The starting design was a nanobody (VHH) that could not be placed with confidence on its target, the minor fimbrial protein PrsF of Escherichia coli. All structures and effects on binding described here came from computational prediction, and none was measured in a laboratory.

The target sequence was: ADVQINIRGNVYIPPCTINNGQNIVVDFGNINPEHVDNSRGEVTKNISISCPYKSGSLWIKVTGNTMGVGQNNVLATNITHFGIALYQGKGMSTPLTLGNGSGNGYRVTAGLDTARSTFTFTSVPFRNGSGILNGGDFRTTASMSMIYN

The starting nanobody was: QVQLVESGGGLVQPGGSLRLSCAASGFTFSKYRMNWVRQPPGKGLEWVSDISKDGSSTTYADSVEGRFTIIRDNDKKMVYLQMTSLKTEDTAVYYCARGPGGKNVVIFGGGLDYEGQGTQVTVSS

In silico complex, binder last:
Amino acid sequence: ADVQINIRGNVYIPPCTINNGQNIVVDFGNINPEHVDNSRGEVTKNISISCPYKSGSLWIKVTGNTMGVGQNNVLATNITHFGIALYQGKGMSTPLTLGNGSGNGYRVTAGLDTARSTFTFTSVPFRNGSGILNGGDFRTTASMSMIYN
Amino acid sequence: QVQLVESGGGLVQPGGSLRLSCAASGFTFSKYRMNWVRQPPGKGLEWVSDISKDGSSTTYADSVEGRFTIIRDNDKKMVYLQMTSLKTEDTAVYYCARGPGGKNVVIFGGGLDYEGQGTQVTVSS
């Protein structure tokens, strides 16, 4: 007798491992509030990535407390009007837009080195407006994930 | 399972001194940076100090630098905070935590891990 066989499966792409699973720490040292001009004091990081599947485009999702200013790439801090702007790659040409986007964040268009399996991004002290920034220490956190899709 | 148990808090007059202790268990203590954080009444958590895995490097928030000293003992799995010249502004619940510390940083990934009830420090004029 014949039987009907239904074949079902699920193919998914596992996310990349970032920085060997370690936290990424971007350290700005002491910042002179009078020198925060949205360009000075940038810190560039080159981090390892390990992607078990590399087909399609690389996407990056960074989530955290956003300032809601600039090109939607500024993490808020505990200091009023002061945040940290993020950029893909070295320098400030390509914003690293915060948030989920369509679910996987936003496409990586700068900073990827496929030969070395690394990603480079840049963090910049950012002020919103021209008033005097209050001094003090800051600390902020965010999540970062990457996946090819 | 990770456990961090703080002790040594109390009531002290301005200018006084206290030494806080943190007993750690459930993880390989010597492989982690350790921190003190505090929560003043009605406010959010504020980072205070951190110490490197081997104890050779310490950093402090500006508000406590010169007055507080963080110390660790990897053999006993203990972290201490020696506080001197206490001010009313130092009144808070103090927690120890493992993880990347420091001031003026952005951290991508997990934040500080704190599991204990904390220890209350009250500086009363």
């Amino acid at each position: 007798a014949d039987v009907q066989i239904n074949i079902r499966g699920n193919v998914y792409i596992p996310p990349c491992t970032i920085n060997n699973g370690q936290n990424i720490v971007v350290d700005f040292g002491n910042i002179n509030p009078e020198h925060v001009d949205n360009s000075r004091g940038e810190v560039t990081k080159n981090i390892s990535i390990s992607c078990p599947y590399k087909s399609g485009s690389l996407w990056i999702k960074v989530t955290g407390n956003t300032m809601g200013v600039g090109q939607n790439n500024v993490l808020a801090t505990n200091i009023t009007h002061f945040g940290i702007a993020l950029y893909q790659g070295k320098g400030m040409s390509t914003p690293l837009t915060l948030g989920n986007g369509s679910g996987n964040g936003y496409r990586v268009t700068a900073g990827l080195d496929t030969a070395r399996s690394t990603f480079t991004f840049t963090s910049v002290p950012f002020r919103n407006g021209s008033g005097i920034l209050n001094g003090g220490d800051f600390r902020t956190t965010a999540s970062m994930s990457m996946i090819y899709n | 399972q990770v456990q961090l148990v703080e002790s040594g808090g109390g009531l002290v007059q301005p200018g006084g001194s206290l030494r806080l202790s943190c007993a750690a268990s459930g993880f390989t203590f010597s492989k982690y940076r350790m921190n003190w954080v505090r929560q003043p009444p009605g406010k959010g958590l504020e980072w205070v100090s951190d110490i490197s895995k081997d104890g050779s490097s310490t950093t402090y928030a500006d508000s406590v630098e010169g007055r507080f000293t963080i110390i660790r003992d990897n053999d006993k799995k203990m972290v201490y905070l020696q506080m001197t010249s206490l001010k009313t502004e130092d009144t808070a619940v103090y927690y120890c935590a493992r993880g990347p510390g420091g001031k003026n940083v952005v951290i991508f990934g997990g934040g500080l891990d704190y599991e204990g009830q904390g220890t209350q420090v009250t500086v009363s004029s």

Residues were numbered sequentially along each chain, not by an antibody scheme. Each design was made from the best one so far, called the template.

## Design 1: P100E, K103R and F108N

Three edits in the long loop preceding the binder's last strand replaced Pro100 with glutamate, Lys103 with arginine and Phe108 with asparagine. None of the old residues had reliable contacts. As a result of these edits, predicted affinity was lost. The pose remained uncertain, leaving no structural explanation.

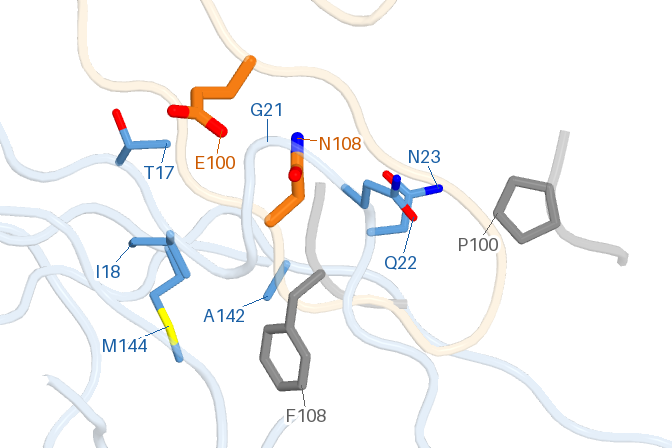
Binder edits F108N and P100E with target Ile18, Asn23 and Met144, with old side chains in gray, new ones in orange and target residues in blue. Throughout, dashed lines are the polar contacts of just the one model drawn; some don't hold up in repeat predictions, and the text doesn't count them.

## Design 2: V105E

The binder's hydrophobic Val105, which had no assignable partner, became a charged glutamate. The variant was predicted to leave the binder less able to bind PrsF. It found no dependable placement, so the loss could not be traced to a contact.

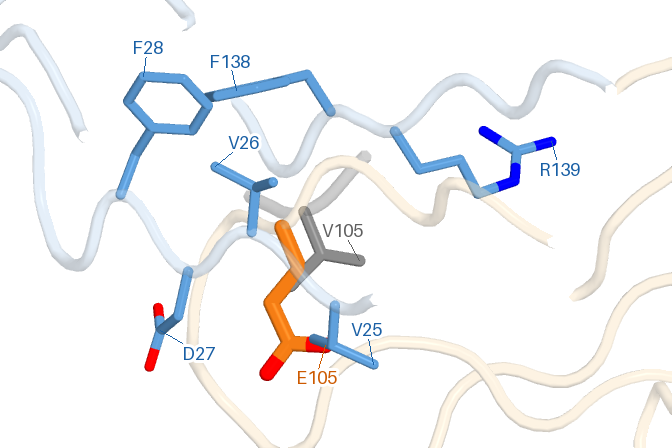
Binder edit V105E with target Val25, Asp27 and Arg139.

## Design 3: G109M

Methionine replaced the binder's flexible Gly109, whose surroundings on the target were unknown. The variant was dropped, since it was modelled to bind worse. Its position was again too uncertain to suggest why.

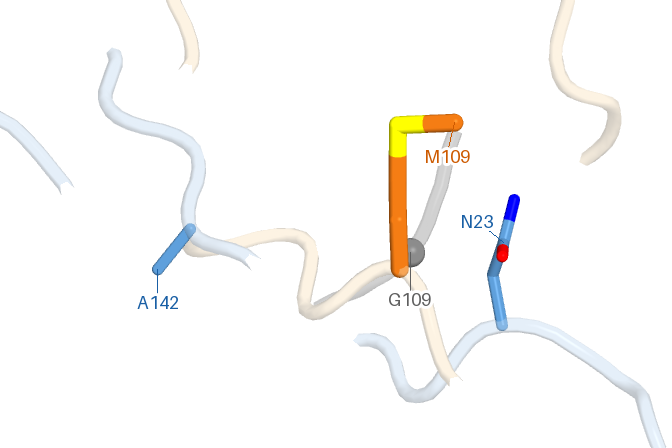
Binder edit G109M with target Asn23 and Ala142.

## Design 4: P100L, V105F and D113G

Larger hydrophobic residues replaced binder Pro100 and Val105, while Asp113 lost its acidic side chain; none had established contacts. With these edits, computed affinity fell. No credible pose emerged, and the three contributions could not be separated.

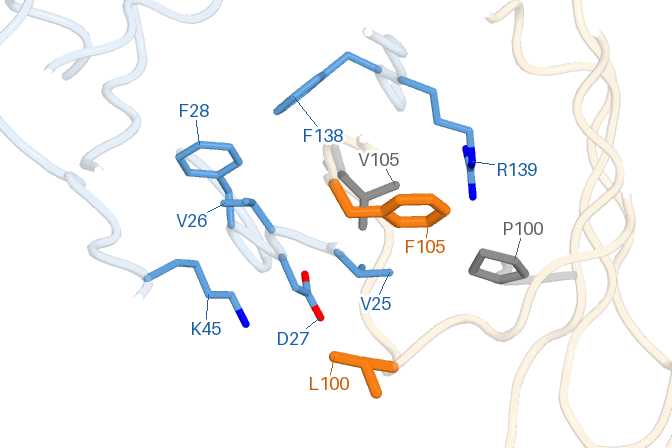
Binder edits V105F and P100L with target Val25, Asp27 and Arg139.

## Design 5: P100Q, V106Y and F108W

Binder Pro100 became glutamine, and bulkier aromatic residues replaced Val106 and Phe108, all positions still without defined partners. The variant was expected to be less able to bind the target. The complex stayed unresolved and offered no reason.

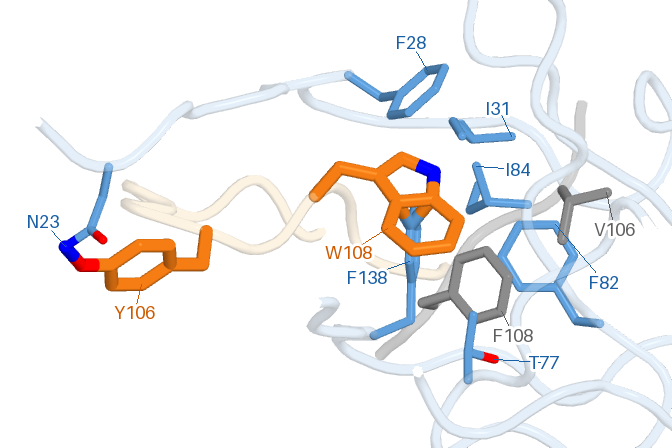
Binder edits F108W and V106Y with target Phe28, Ile84 and Phe138, with the old binder laid onto the new pose.

## Design 6: G110I

A branched isoleucine replaced binder Gly110, which had no trustworthy contacts. The variant was set aside as probably a weaker binder in the prediction. Neither version was placed well enough to compare interfaces.

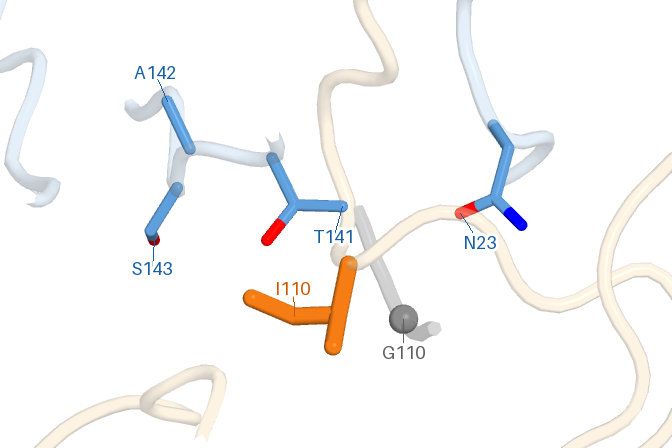
Binder edit G110I with target Asn23, Thr141 and Ser143.

## Design 7: V105Y

The binder's still unplaced Val105 became tyrosine, adding an aromatic ring and a hydroxyl. As a result, predicted affinity was neither gained nor lost. The pose was still undetermined, and the starting design remained the template.

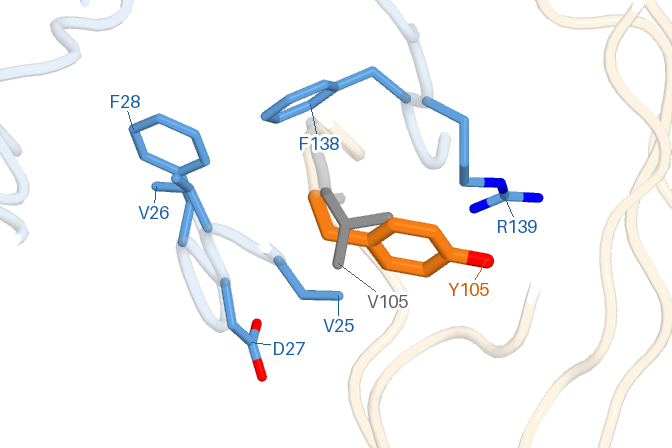
Binder edit V105Y with target Val25, Phe138 and Arg139.

## Design 8: P100S, V105Y and G109M

Serine replaced binder Pro100, alongside tyrosine for Val105 and methionine for Gly109, none of which had known partners. The variant was predicted to leave the binder far better able to bind PrsF, and it became the template.

A well-defined pose appeared. Binder Ser100 rested against target Asp27 and hydrogen-bonded to it. Binder Tyr105 lay against target Val25 and Arg139, pairing its backbone with those of Phe138 and Thr140. Binder Met109 touched target Asn23 and paired likewise with Ala142 and Met144. The loop thus ran along the target much like an added β-strand.

Alone, V105Y had been neutral and G109M unfavorable. Removing the rigid proline may have let the loop adopt this shape, but P100S was never tried alone, so the credit belonged to the combination.

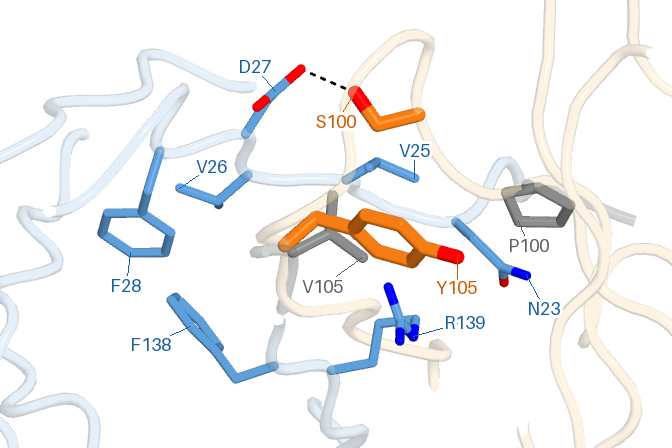
Binder edits V105Y and P100S with target Val25, Asp27 and Arg139.

## Design 9: R33Y and D113G

Arg33, in the binder's CDR1, sat close to the similarly charged target Arg139 and became tyrosine. Binder Asp113, which only grazed target Gly21, became glycine. The variant was kept as the new template, being modelled to bind better. Neither new residue held a steady contact with the target. Relief of repulsion between the arginines was a plausible cause, although the glycine may also have helped by loosening the loop.

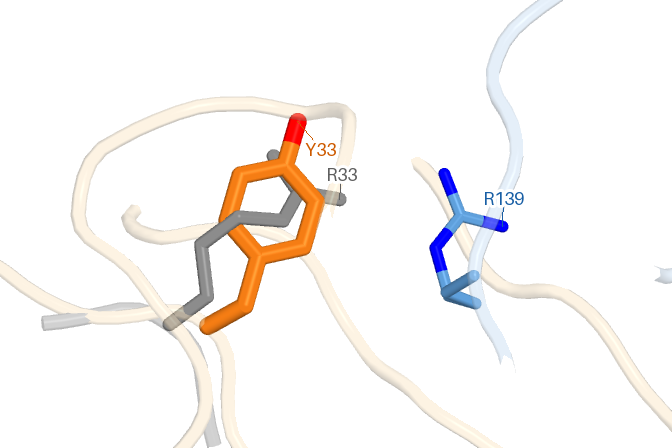
Binder edit R33Y with target Arg139.

## Design 10: F108L and G110I

Leucine replaced binder Phe108, which nestled among target Ile24, Val26, Val62, Leu75, Leu86, Phe121, Ala142 and Met144. Isoleucine replaced binder Gly110, which scarcely reached target Asn23 and Met144. After these edits, computed affinity was about the same, and the template stood.

Binder Leu108 kept the backbone bond to target Ile24 but packed only against Ile24 and Phe121. Binder Ile110 met target Ile18, Gly21, Gln22 and Ile24, with a backbone hydrogen bond to Asn23. Packing gained at one position may have offset packing lost at the other.

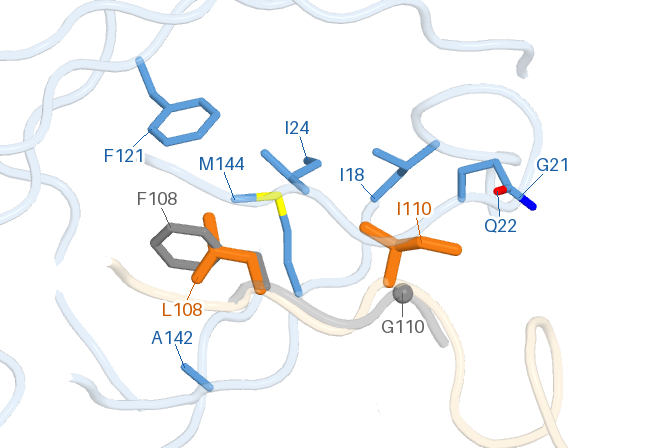
Binder edits F108L and G110I with target Ile18, Ile24 and Phe121.

## Design 11: L112S and G113A

Binder Leu112, which brushed target Pro15, became serine, and Gly113, with no lasting contact, became alanine. The variant was expected to be just as able to bind, and was not adopted. Binder Ser112 still brushed Pro15, Ala113 met target Gly21, and binder Lys103 gained a salt bridge with target Asp137, while binder Gln1 lost its packing against target Gln22. This end of the loop appeared peripheral to the interface.

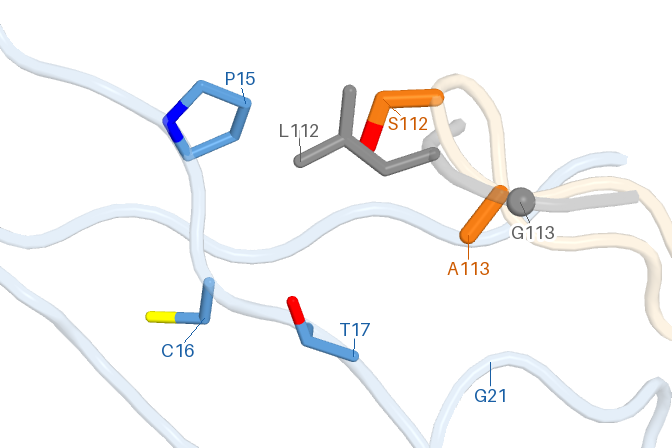
Binder edits L112S and G113A with target Pro15 and Gly21.

## Design 12: L112P and G113A

Proline now replaced binder Leu112, at the edge of target Pro15, again with alanine for the unengaged Gly113. The variant brought no predicted gain or loss, so the template was unchanged. Binder Pro112 skimmed target Pro15, Cys16 and Thr17, and Ala113 skimmed target Gly21. The salt bridge to target Asp137 recurred without evident net benefit. Tolerance of both serine and proline suggested that the leucine contributed little.

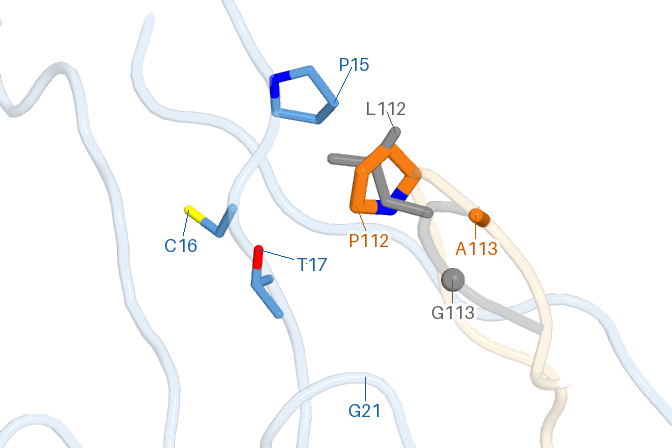
Binder edits L112P and G113A with target Pro15, Cys16, Thr17 and Gly21.

## Design 13: I107Y

Tyrosine replaced binder Ile107, which made backbone hydrogen bonds with target Thr140, Thr141 and Ala142. As a result of I107Y, much predicted affinity was lost.

Tyr107 stayed paired with target Thr140 and Ala142, packed against Asn23, Val25 and Thr141, and hydrogen-bonded to Asn23. Contacts shifted elsewhere, however: although some formed, binder Gln1 and Val2 lost their hold on target Gln22, and binder Ser100 lost its bond to target Asp27. The larger ring may have displaced the binder, and isoleucine's β-branching may have suited the strand better.

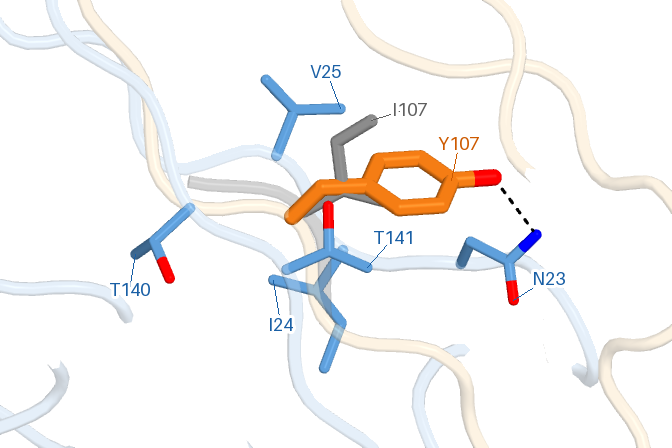
Binder edit I107Y with target Asn23, Val25 and Thr141.

## Design 14: D50Q, Y105W and G110W

Asp50, in the binder's CDR2, formed a salt bridge with target Arg139 and became glutamine. Tryptophans replaced binder Tyr105, which lay on target Val25 and Arg139, and binder Gly110, which grazed target Asn23 and Met144. The variant was predicted to be far less able to bind.

Binder Gln50 hardly reached target Arg139, and Trp105 kept its backbone pairing but lost target Val25. Binder Trp110 spread over target Thr17, Ile18, Gly21 and Gln22. Losing the charge pair was a likely cost, though either tryptophan could have shared the blame.

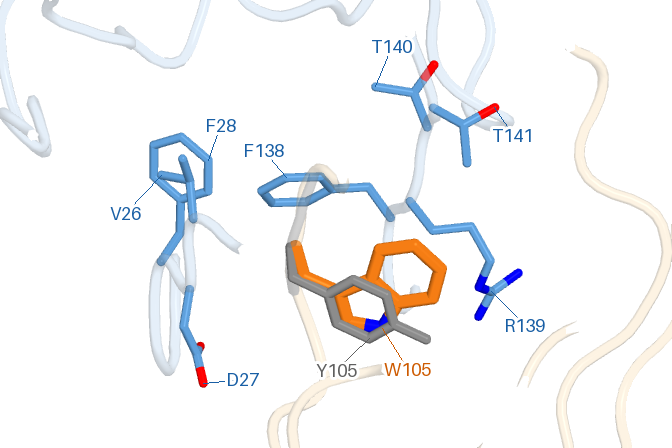
Binder edit Y105W with target Phe138, Arg139 and Thr140.

## Design 15: S100R and K103Y

Arginine replaced binder Ser100, the partner of target Asp27. Tyrosine replaced binder Lys103, which leaned on target Asp137 and made a backbone hydrogen bond to Arg139. The variant was dropped, as it was modelled to bind far worse. It no longer had a reliable pose. Arginine might have complemented Asp27 in charge, but either bulky replacement may have kept the loop from seating.

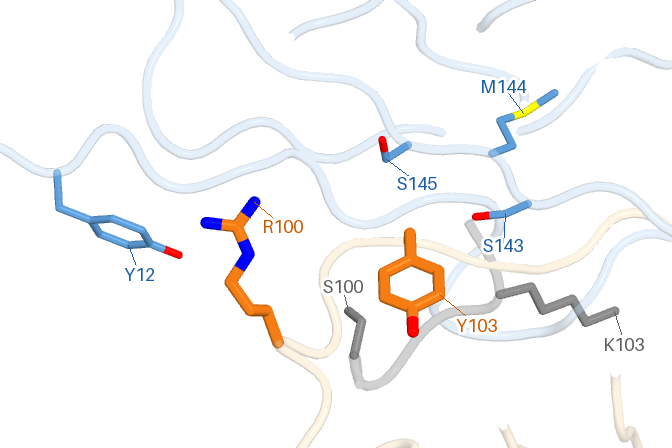
Binder edits K103Y and S100R with target Tyr12, Ser143 and Met144, with the old binder laid onto the new pose.

## Design 16: G110I

Isoleucine alone replaced binder Gly110, which made only glancing contact with target Asn23 and Met144. As a result, a little predicted affinity was gained, and this design became the template.

Binder Ile110 packed against target Ile18, Gly21, Gln22, Asn23, Ile24 and Met144 and made a backbone hydrogen bond to Asn23, while binder Met109 lost its packing there. The side chain probably filled space left by glycine. That benefit seemed to need a seated loop, since the same edit had probably hurt the starting design. Comparison with design 10 also implied a small cost for F108L.

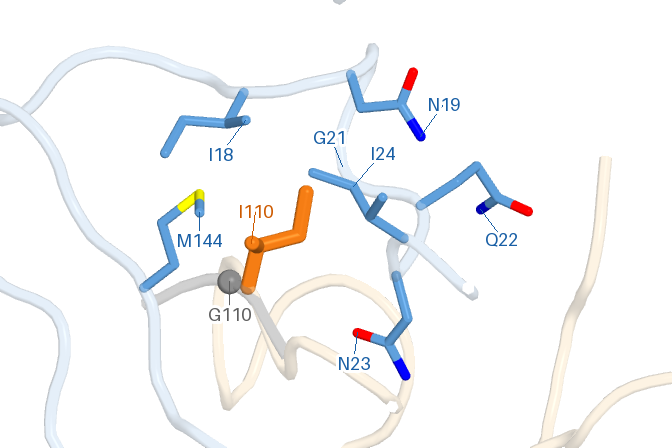
Binder edit G110I with target Ile18, Asn23, Ile24 and Met144.

## Design 17: N104S

Serine replaced binder Asn104, which paired its backbone with target Phe28, hydrogen-bonded to the backbones of Gly29 and Phe138, and rested on Phe138. The variant was expected to bind about as well, and was not carried forward. Ser104 kept these contacts except the bond to Gly29, suggesting that a smaller polar residue sufficed.

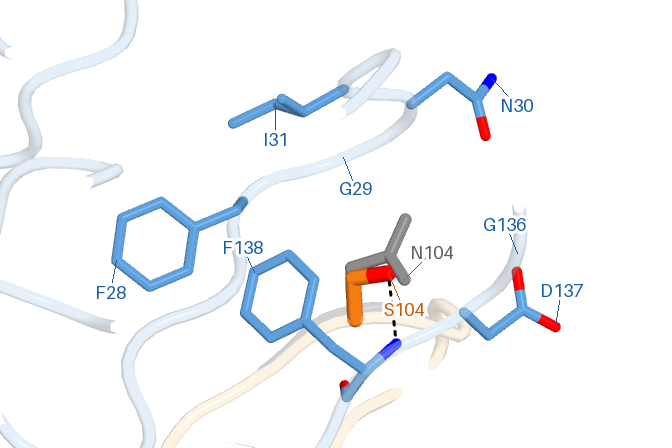
Binder edit N104S with target Phe28, Gly29 and Phe138.

## The final design and its interface

Design 16 was the best overall, carrying R33Y, P100S, V105Y, G109M, G110I and D113G. It had a confidently modelled interface and was predicted to bind far better than the starting nanobody.

Its sequence was: QVQLVESGGGLVQPGGSLRLSCAASGFTFSKYYMNWVRQPPGKGLEWVSDISKDGSSTTYADSVEGRFTIIRDNDKKMVYLQMTSLKTEDTAVYYCARGSGGKNYVIFMIGLGYEGQGTQVTVSS

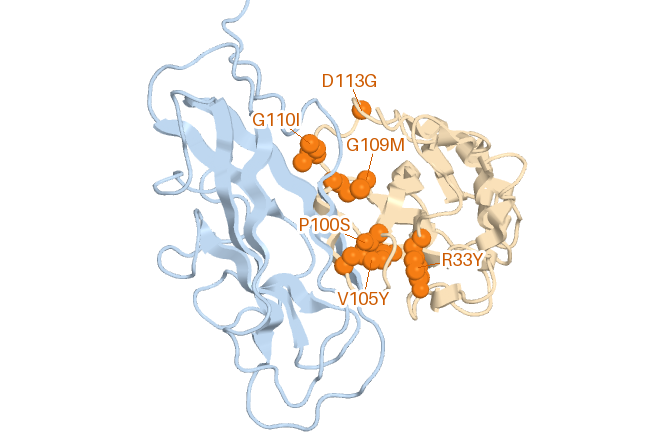
The whole final complex, with the target in pale blue, the binder in pale orange and side chains that differ from the start as orange spheres.

The predictions favored a binder that laid an extended segment between two target strands. Binder Asn104, Val106 and Phe108 paired their backbones with target Phe28, Val26 and Ile24, while binder Tyr105, Ile107 and Met109 paired with the target stretch from Phe138 to Met144. Hydrophobic side chains accompanied this pairing: binder Val106 against target Ile84, binder Phe108 in the target pocket around Leu75, Leu86 and Phe121, and, for a slight gain, binder Ile110 beside target Ile18.

Around target Arg139, the favored binder had an acidic residue at 50, tyrosine at 105 and no positive charge at 33. It also had a small hydrogen-bonding residue at 100, facing target Asp27, although all these preferences emerged from combined edits. Binder position 104 accepted either small polar residue, and 112 and 113 tolerated change. The predictions argued against tyrosine at 107, against bulky replacements at 100 and 103 together, and against trading the salt bridge at 50 for glutamine while adding tryptophans at 105 and 110.